Engineer: The target is LptA, a periplasmic lipopolysaccharide transport protein from Campylobacteraceae: MINFGFKKVALVLALSALPLLAEQVEITADEFYADEGKQISEFKGNVNIKKGKDTLTANLVVIYFDKKRNPLKYVASGNAKFRVFIKNKTYDGSGSELVYEPAPNLYTINGNGFLHEIETDKKVYGEKITVNQNSGTYNVNSGKKEPVKFIFQVEDKK

The starting binder is this nanobody, numbered sequentially: EVQLLESGGGEVQPGGSLRLSCAASGFTFSEYYMSWYRQAPGKQREWVSTILSPRITVYAESVKGRFTISRDNAKNTLYLQMSSLRAEDTAVYYCATNLDPGLRVRPGSEKYWGQGTLVTVKP

Structure prediction before any mutation:
């Protein structure tokens, strides 16, 4: 298709647009508030955040920015839940607080953490669950009170 | 002097598409968020969308999934791509921003506004 009246220049322009679309974050909320001096934005009420197929919902989300307006960290609370896709698997997560850090591509669930790998029906409970979306690995900590709980389905569970 | 100038409005059929542009000058465009607002006849001005950074966009529920905000910092231009247009989208569309450091941003608190461009979706 490169030779359908297109020059190499036209192909380069098309390629340069794709990375921006893949990085777009779309937010819906009842209220939002931004503080340019503190470099934060707050989203309150029925917050829905989409990045590609990944979603996050919460009652409150705070985004921290650097001076160039790059997001450094998302902090979600109040019925905080996410659905993310890692290496052909779907993960549903929830907890008291969800933290997403774009640079390391790292999700952290703090407080009453729950992580569900949908395709295998594996369920993990802990006070802190860290999910690295680049590697597809996760760490689970019980905190100070309760042990980590893993719930797995047995093969041939029909 | 800060100037914002909208263009791209016009008449369109229901379900149609338009792209609005907002040419900005008189400030360092890339350093500030930009918003779109609209005002239908006889109604209060309502917030439509805000671009907080090149990668973070915020939408009113009424336009979610139909409108896309974007910007080109090299051209000092803000865009609003509108699709699946409905009669209730008929309005004058404005771009706006707030340039004061440390000033809190809420929809409707912007200090700098364009003159507007009319979008008419025919019945």
């Amino acid at each position: 298709m490169i030779n359908f009246g297109f020059k190499k220049v036209a192909l380069v322009l098309a390629l340069s647009a794709l990375p921006l679309l893949a990085e777009q974050v779309e937010i819906t909320a009842d209220e939002f508030y931004a503080d340019e001096g503190k470099q934060i934005s707050e989203f309150k009420g029925n917050v829905n955040i989409k990045k590609g197929k990944d979603t996050l919902t919460a009652n409150l989300v705070v985004i921290y920015f650097d001076k160039k307006r790059n997001p450094l960290k998302y902090v979600a609370s109040g019925n905080a839940k996410f659905r993310v896709f890692i290496k052909n698997k779907t993960y549903d997560g929830s907890g008291s607080e969800l933290v997403y850090e774009p640079a390391p591509n790292l999700y952290t669930i703090n407080g009453n953490g729950f992580l569900h790998e949908i395709e295998t029906d594996k369920k993990v409970y802990g006070e802190k669950i860290t999910v690295n979306q680049n590697s597809g690995t996760y760490n689970v900590n019980s905190g100070k009170k309760e042990p980590v709980k893993f719930i797995f389905q047995v093969e041939d569970k029909k | 002097e800060v100037q914002l100038l909208e263009s791209g409005g016009g008449e369109v059929q229901p379900g149609g598409s338009l792209r609005l542009s907002c040419a900005a000058s008189g400030f360092t465009f890339s350093e500030y968020y930009m918003s779109w607002y609209r005002q239908a006849p006889g109604k209060q001005r309502e917030w439509v969308s805000t671009i907080l950074s090149p990668r973070i966009t915020v939408y009113a529920e009424s336009v979610k999934g139909r409108f896309t905000i974007s910007r080109d910092n090299a051209k000092n231009t803000l865009y609003l791509q509108m699709s699946s247009l409905r009669a209730e989208d008929t309005a004058v569309y404005y771009c706006a921003t707030n340039l004061d450091p440390g000033l809190r941003v809420r929809p409707g608190s912007e200090k700098y506004w364009g003159q507007g461009t009319l979008v008419t979706v025919k019945p």

Where do they meet?

Analyst: The structures here are modeled, so every effect on binding is a prediction rather than a measurement. The binder's CDR2 pairs backbone to backbone with the target strand at V25 and I27, and nearby binder side chains cover target F32, F43 and F65. CDR3 lies against target F32, Y33 and A34.

Engineer: Each variant builds on the best design so far. What does R106G do in CDR3?

Analyst: Predicted affinity rises, and the mutation is carried forward. The arginine rests against target Y33, whereas glycine only grazes it and F32. Elsewhere, binder Y33 gains contact with target E36, and binder L52 with target S41 and F65. Shedding a long side chain may let the binder settle closer.

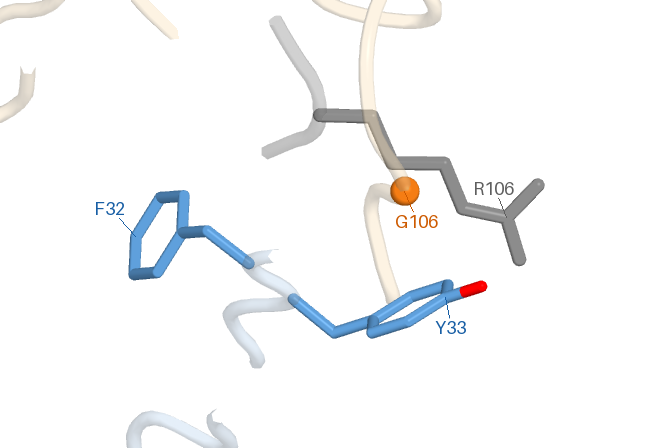
R106G is shown beside target F32 and Y33, with the old side chain gray, the new one orange and target residues blue. Dashes in these pictures mark polar contacts in a single prediction; the description keeps to bonds found in a majority of the models.

Engineer: What about V58W+V105F?

Analyst: That is a large predicted loss. In CDR2, V58 sits against target I27 and F43, while V105 in CDR3 shares a backbone hydrogen bond with target A34. The variant has no reliable pose, so crowding by either ring is only a guess.

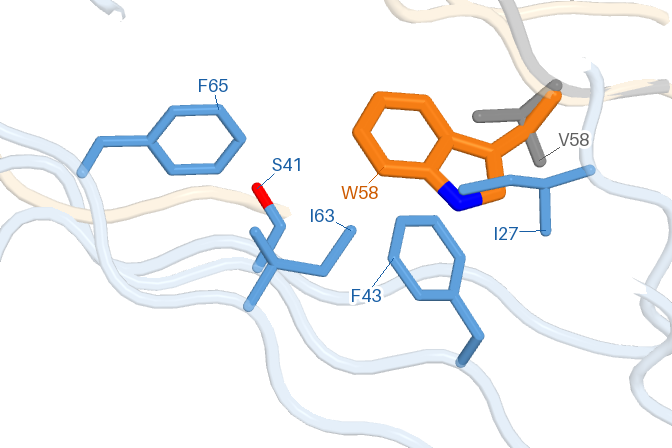
V58W is overlaid on the earlier pose, near target I27, S41, F43, I63 and F65.

Engineer: And I56W+V105Y?

Analyst: Predicted affinity falls sharply. Binder I56 nestles among target V25, F65 and P71, where tryptophan may be too bulky. However, position 105 again receives a ring, and the binder's placement is too uncertain to blame either mutation.

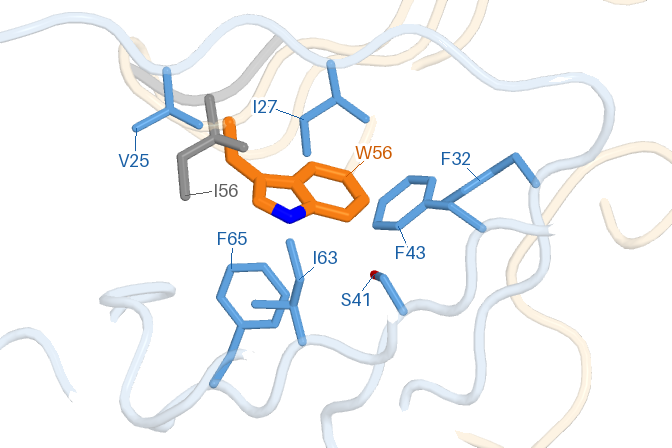
I56W is overlaid on the earlier pose, among target residues including V25, I27, F43 and F65.

Engineer: How does R55G fare?

Analyst: It brings a large predicted loss. Binder R55 leans on target Q24 and pairs its backbone with target V25. With glycine, no dependable pose emerges. Glycine can make the same backbone bonds, so its flexibility may be unsettling this stretch of CDR2.

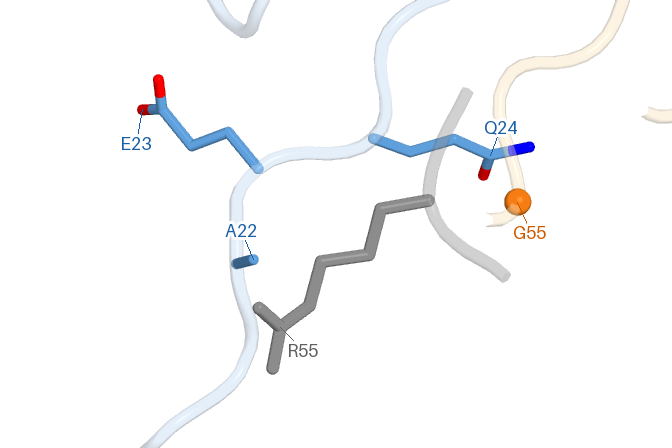
R55G appears beside target A22, E23 and Q24.

Engineer: What happens with V58W+R104I?

Analyst: Predicted affinity falls steeply. R104 in CDR3 touches target Y33 and forms a salt bridge with target E42, though it also lies near the target's positive K44. Isoleucine cannot keep that bridge, and tryptophan may crowd target I27 and F43. Without a trustworthy pose, both remain suspects.

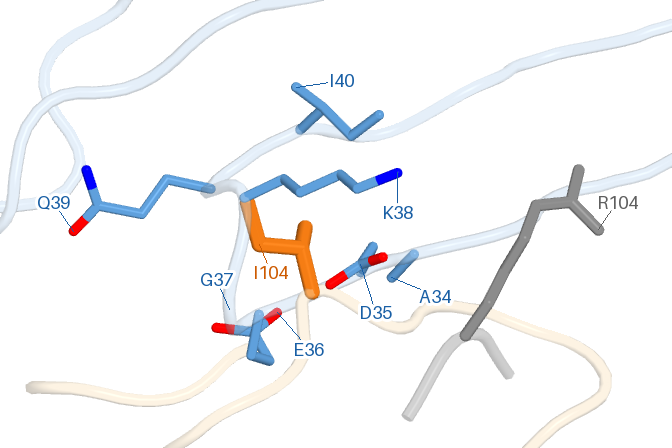
R104I is overlaid on the earlier pose, alongside target A34 through I40.

Engineer: And R55L+G106L?

Analyst: The pair gives a predicted loss. L55 keeps the backbone bond to target V25 but stops resting on Q24, and L106 finds no lasting partner. Binder P54 and V105 gain contacts with target Q24 and F32, respectively, but binder Y33, L52 and Y59 lose theirs with target F32, S41 and A29. Either mutation could be shifting the fit.

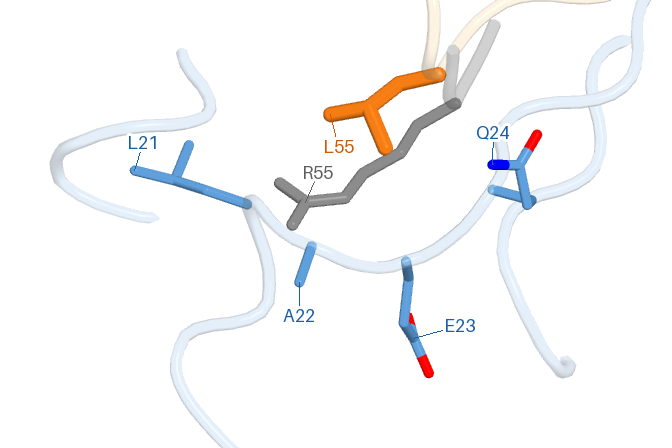
R55L is shown with target L21, A22, E23 and Q24.

Engineer: What does S30G do in CDR1?

Analyst: Predicted affinity is essentially unchanged, so serine stays. It only brushes target R69, and glycine has no steady contact, suggesting there is little to lose here. Binder I56 picks up target I27 without evident benefit.

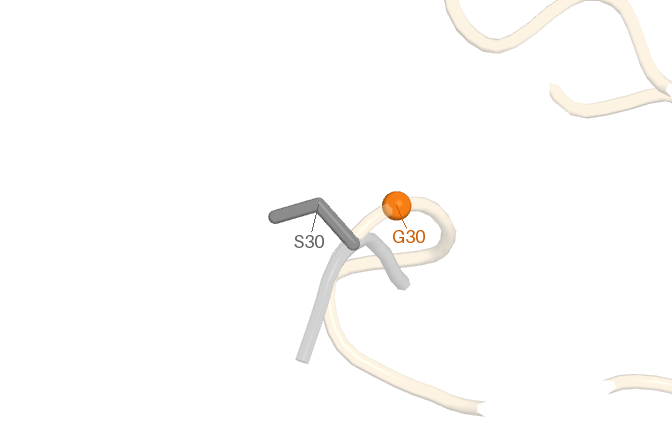
S30G is shown with no target residue close enough to draw.

Engineer: How about E31D+P54Y?

Analyst: The predicted loss is large. Binder E31 only skims target E36 and R69, as binder P54 does target Q24, and the variant cannot be placed reliably. Such faint contacts don't explain the result, though proline may help shape the CDR2 turn.

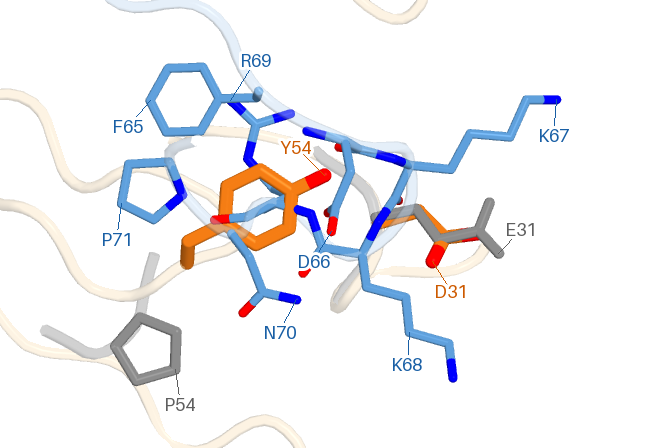
P54Y and E31D are overlaid on the earlier pose, near target F65 through P71.

Engineer: What comes of T50V+G102N?

Analyst: A large predicted gain, and both mutations join the best design so far. In CDR2, valine replaces threonine's hydroxyl with a methyl, keeping target F32 and adding F43, although binder L52 lets go of F32. In CDR3, G102 grazes target G37, while asparagine has no stable contact. A nonpolar side chain against two phenylalanines is a plausible cause, but neither mutation is seen alone.

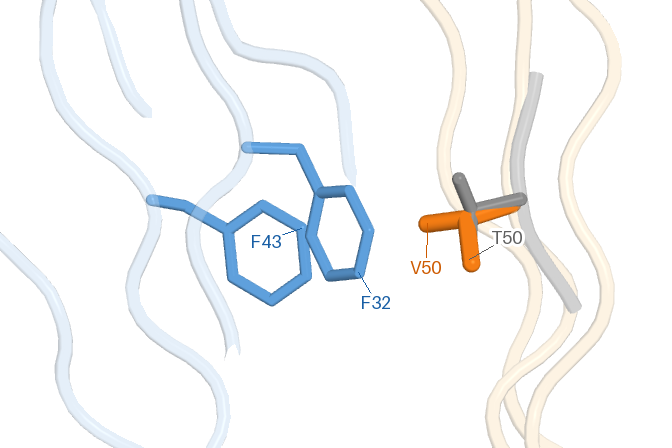
T50V appears with target F32 and F43.

Engineer: And S30R+N98S?

Analyst: Predicted affinity falls. Arginine brushes target R69 just as serine does, and CDR3 position 98 loses a faint contact with target E36. Repulsion between the arginines is conceivable, but these contacts explain little.

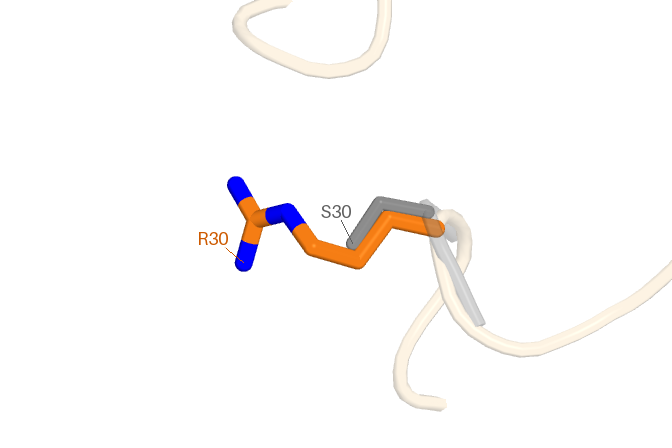
S30R is shown without target residues, as none lies close enough.

Engineer: What about V58Y+Y59N?

Analyst: This variant shows a large predicted loss. Y58 keeps target I27 and F43, reaches T28, A29 and F32, and hydrogen-bonds to the A29 backbone. But position 59 loses its packing against target E26 and its backbone bond to A29. Framework W47 also leaves target D30 and F32, and binder V50 leaves target F43. The new ring may win its contacts at its neighbors' expense, though Y59N could also be costly.

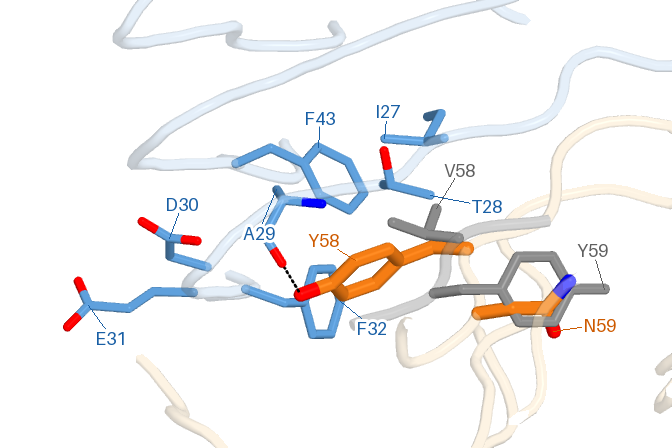
V58Y and Y59N are shown with target I27 through F32, and F43.

Engineer: How does S30W+R55I compare?

Analyst: Predicted affinity holds about level, and neither mutation is kept. W30 trades serine's light touch on target R69 for packing against K68. I55 gives up arginine's salt bridge with target E23, but rests on Q24 and retains the backbone bond to V25. The effects may be small or may cancel.

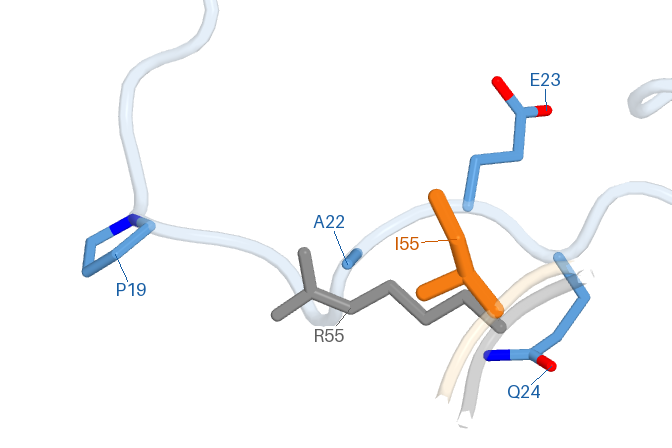
R55I appears near target P19, A22, E23 and Q24.

Engineer: And R55L alone?

Analyst: There is no appreciable predicted change, so arginine stays. Leucine exchanges the contacts with target E23 for packing against A22, keeping the backbone bonds to Q24 and V25. The salt bridge therefore looks dispensable. This also points to G106L in the earlier R55L+G106L loss, although the surrounding design differs.

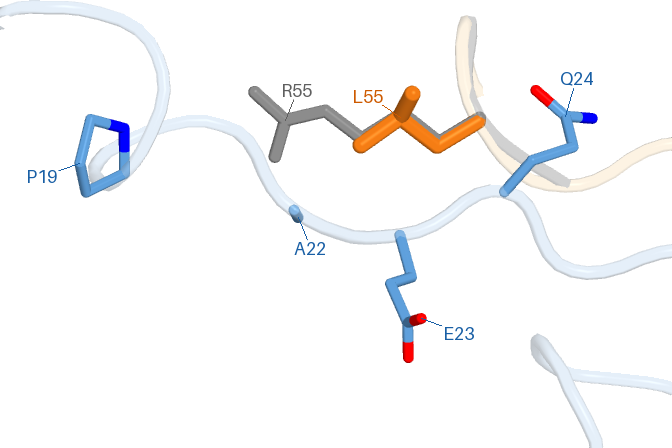
R55L is drawn with target P19, A22, E23 and Q24.

Engineer: What does V50T+R55Q do?

Analyst: Predicted affinity falls a long way. Threonine keeps target F32 but loses F43. Q55 still pairs with target V25, but turns from E23 and Q24 toward N70 and P71. Despite new contacts elsewhere in CDR2, binder Y33 loses target F32, A34 and E36. This fits a preference for valine at 50, without excluding a cost from glutamine.

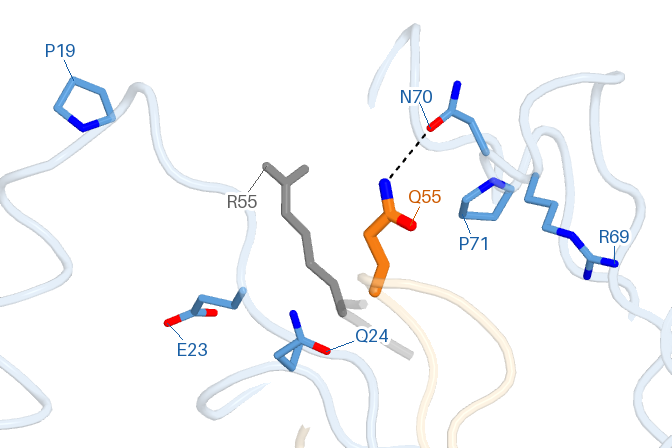
R55Q is shown among target P19, E23, Q24, R69, N70 and P71.

Engineer: And Y33V+L52S?

Analyst: Together they produce a large predicted loss. Binder Y33 in CDR1 covers target F32, A34 and E36, while binder L52 lies against target S41, F43 and F65. Smaller side chains probably leave this largely nonpolar surface poorly covered, though no reliable pose shows it.

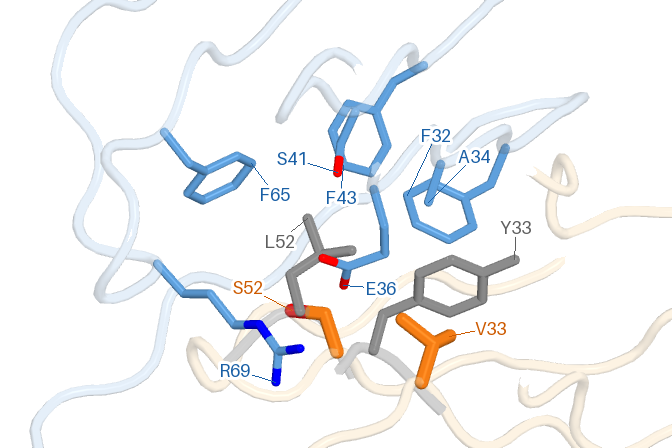
L52S and Y33V appear with target F32, A34, E36, S41, F43, F65 and R69.

Engineer: What about V58I?

Analyst: Predicted affinity falls sharply. Isoleucine touches target I27 and F43 just as valine does, yet binder W47 loses target D30 and F32, and binder V50 loses target F43, as with V58Y+Y59N. New contacts from binder L52 to target F32 and binder S53 to target R69 don't compensate. One extra carbon seems enough to pry the neighbors away.

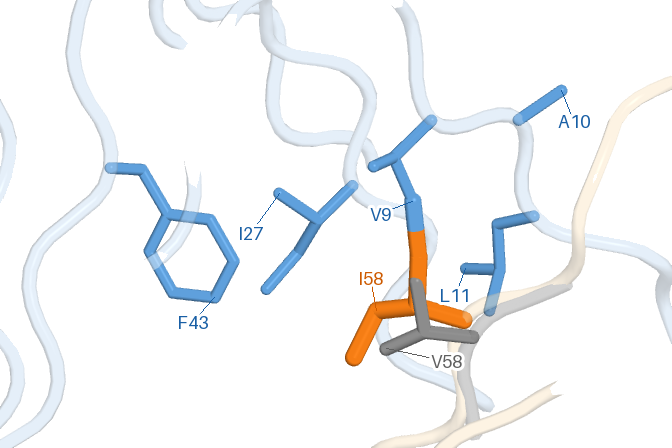
V58I is shown with the old binder overlaid on the new pose, near target V9, A10, L11, I27 and F43.

Engineer: How does E31D+Y33A fare?

Analyst: It is a large predicted loss, with no dependable pose. Binder E31 only grazes target R69, whereas alanine removes the ring covering target F32, A34 and E36. The missing ring is the likelier cause, but E31D appears in another losing pair and cannot be cleared.

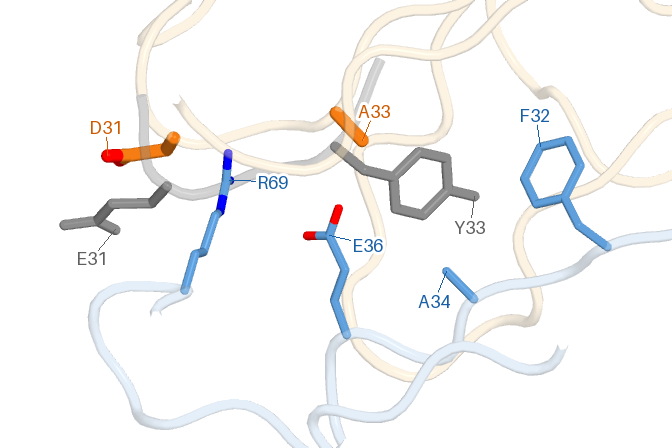
Y33A and E31D are shown with target F32, A34, E36 and R69.

Engineer: Which design ranks highest overall?

Analyst: The one carrying T50V+G102N+R106G, a large predicted gain over the start, with a confidently modeled interface. Its sequence is: EVQLLESGGGEVQPGGSLRLSCAASGFTFSEYYMSWYRQAPGKQREWVSVILSPRITVYAESVKGRFTISRDNAKNTLYLQMSSLRAEDTAVYYCATNLDPNLRVGPGSEKYWGQGTLVTVKP

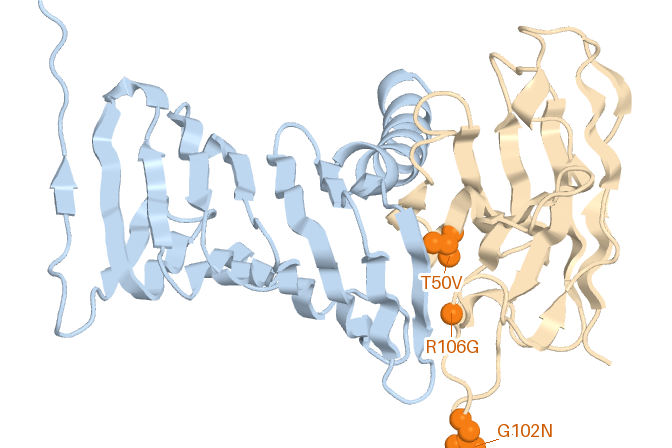
The whole final complex has the target pale blue and the binder pale orange, with side chains that differ from the start as orange spheres.

Engineer: What does this target want from a binder?

Analyst: The predictions favor backbone pairing supported by closely fitted nonpolar side chains. Binder positions 55, 57 and 59 pair with target V25, I27 and A29, while binder P101 and V105 pair with target G37 and A34. Binder V50, L52, I56 and V58 supply aliphatic groups for the surface around target F32, F43 and F65, flanked by the binder's aromatic Y33, W47 and Y59. Binder R104 adds a salt bridge to target E42.

Mutations made alone give the clearest predicted preferences: valine over isoleucine at 58, glycine over arginine at 106, and arginine or leucine over glycine at 55. Paired mutations argue, less firmly, against rings at 54, 56, 58 and 105, threonine at 50, smaller side chains at 33, 52 and 59, and removing the charge at 104. Throughout, the predictions discourage adding bulk that wins contacts at one position while displacing its neighbors.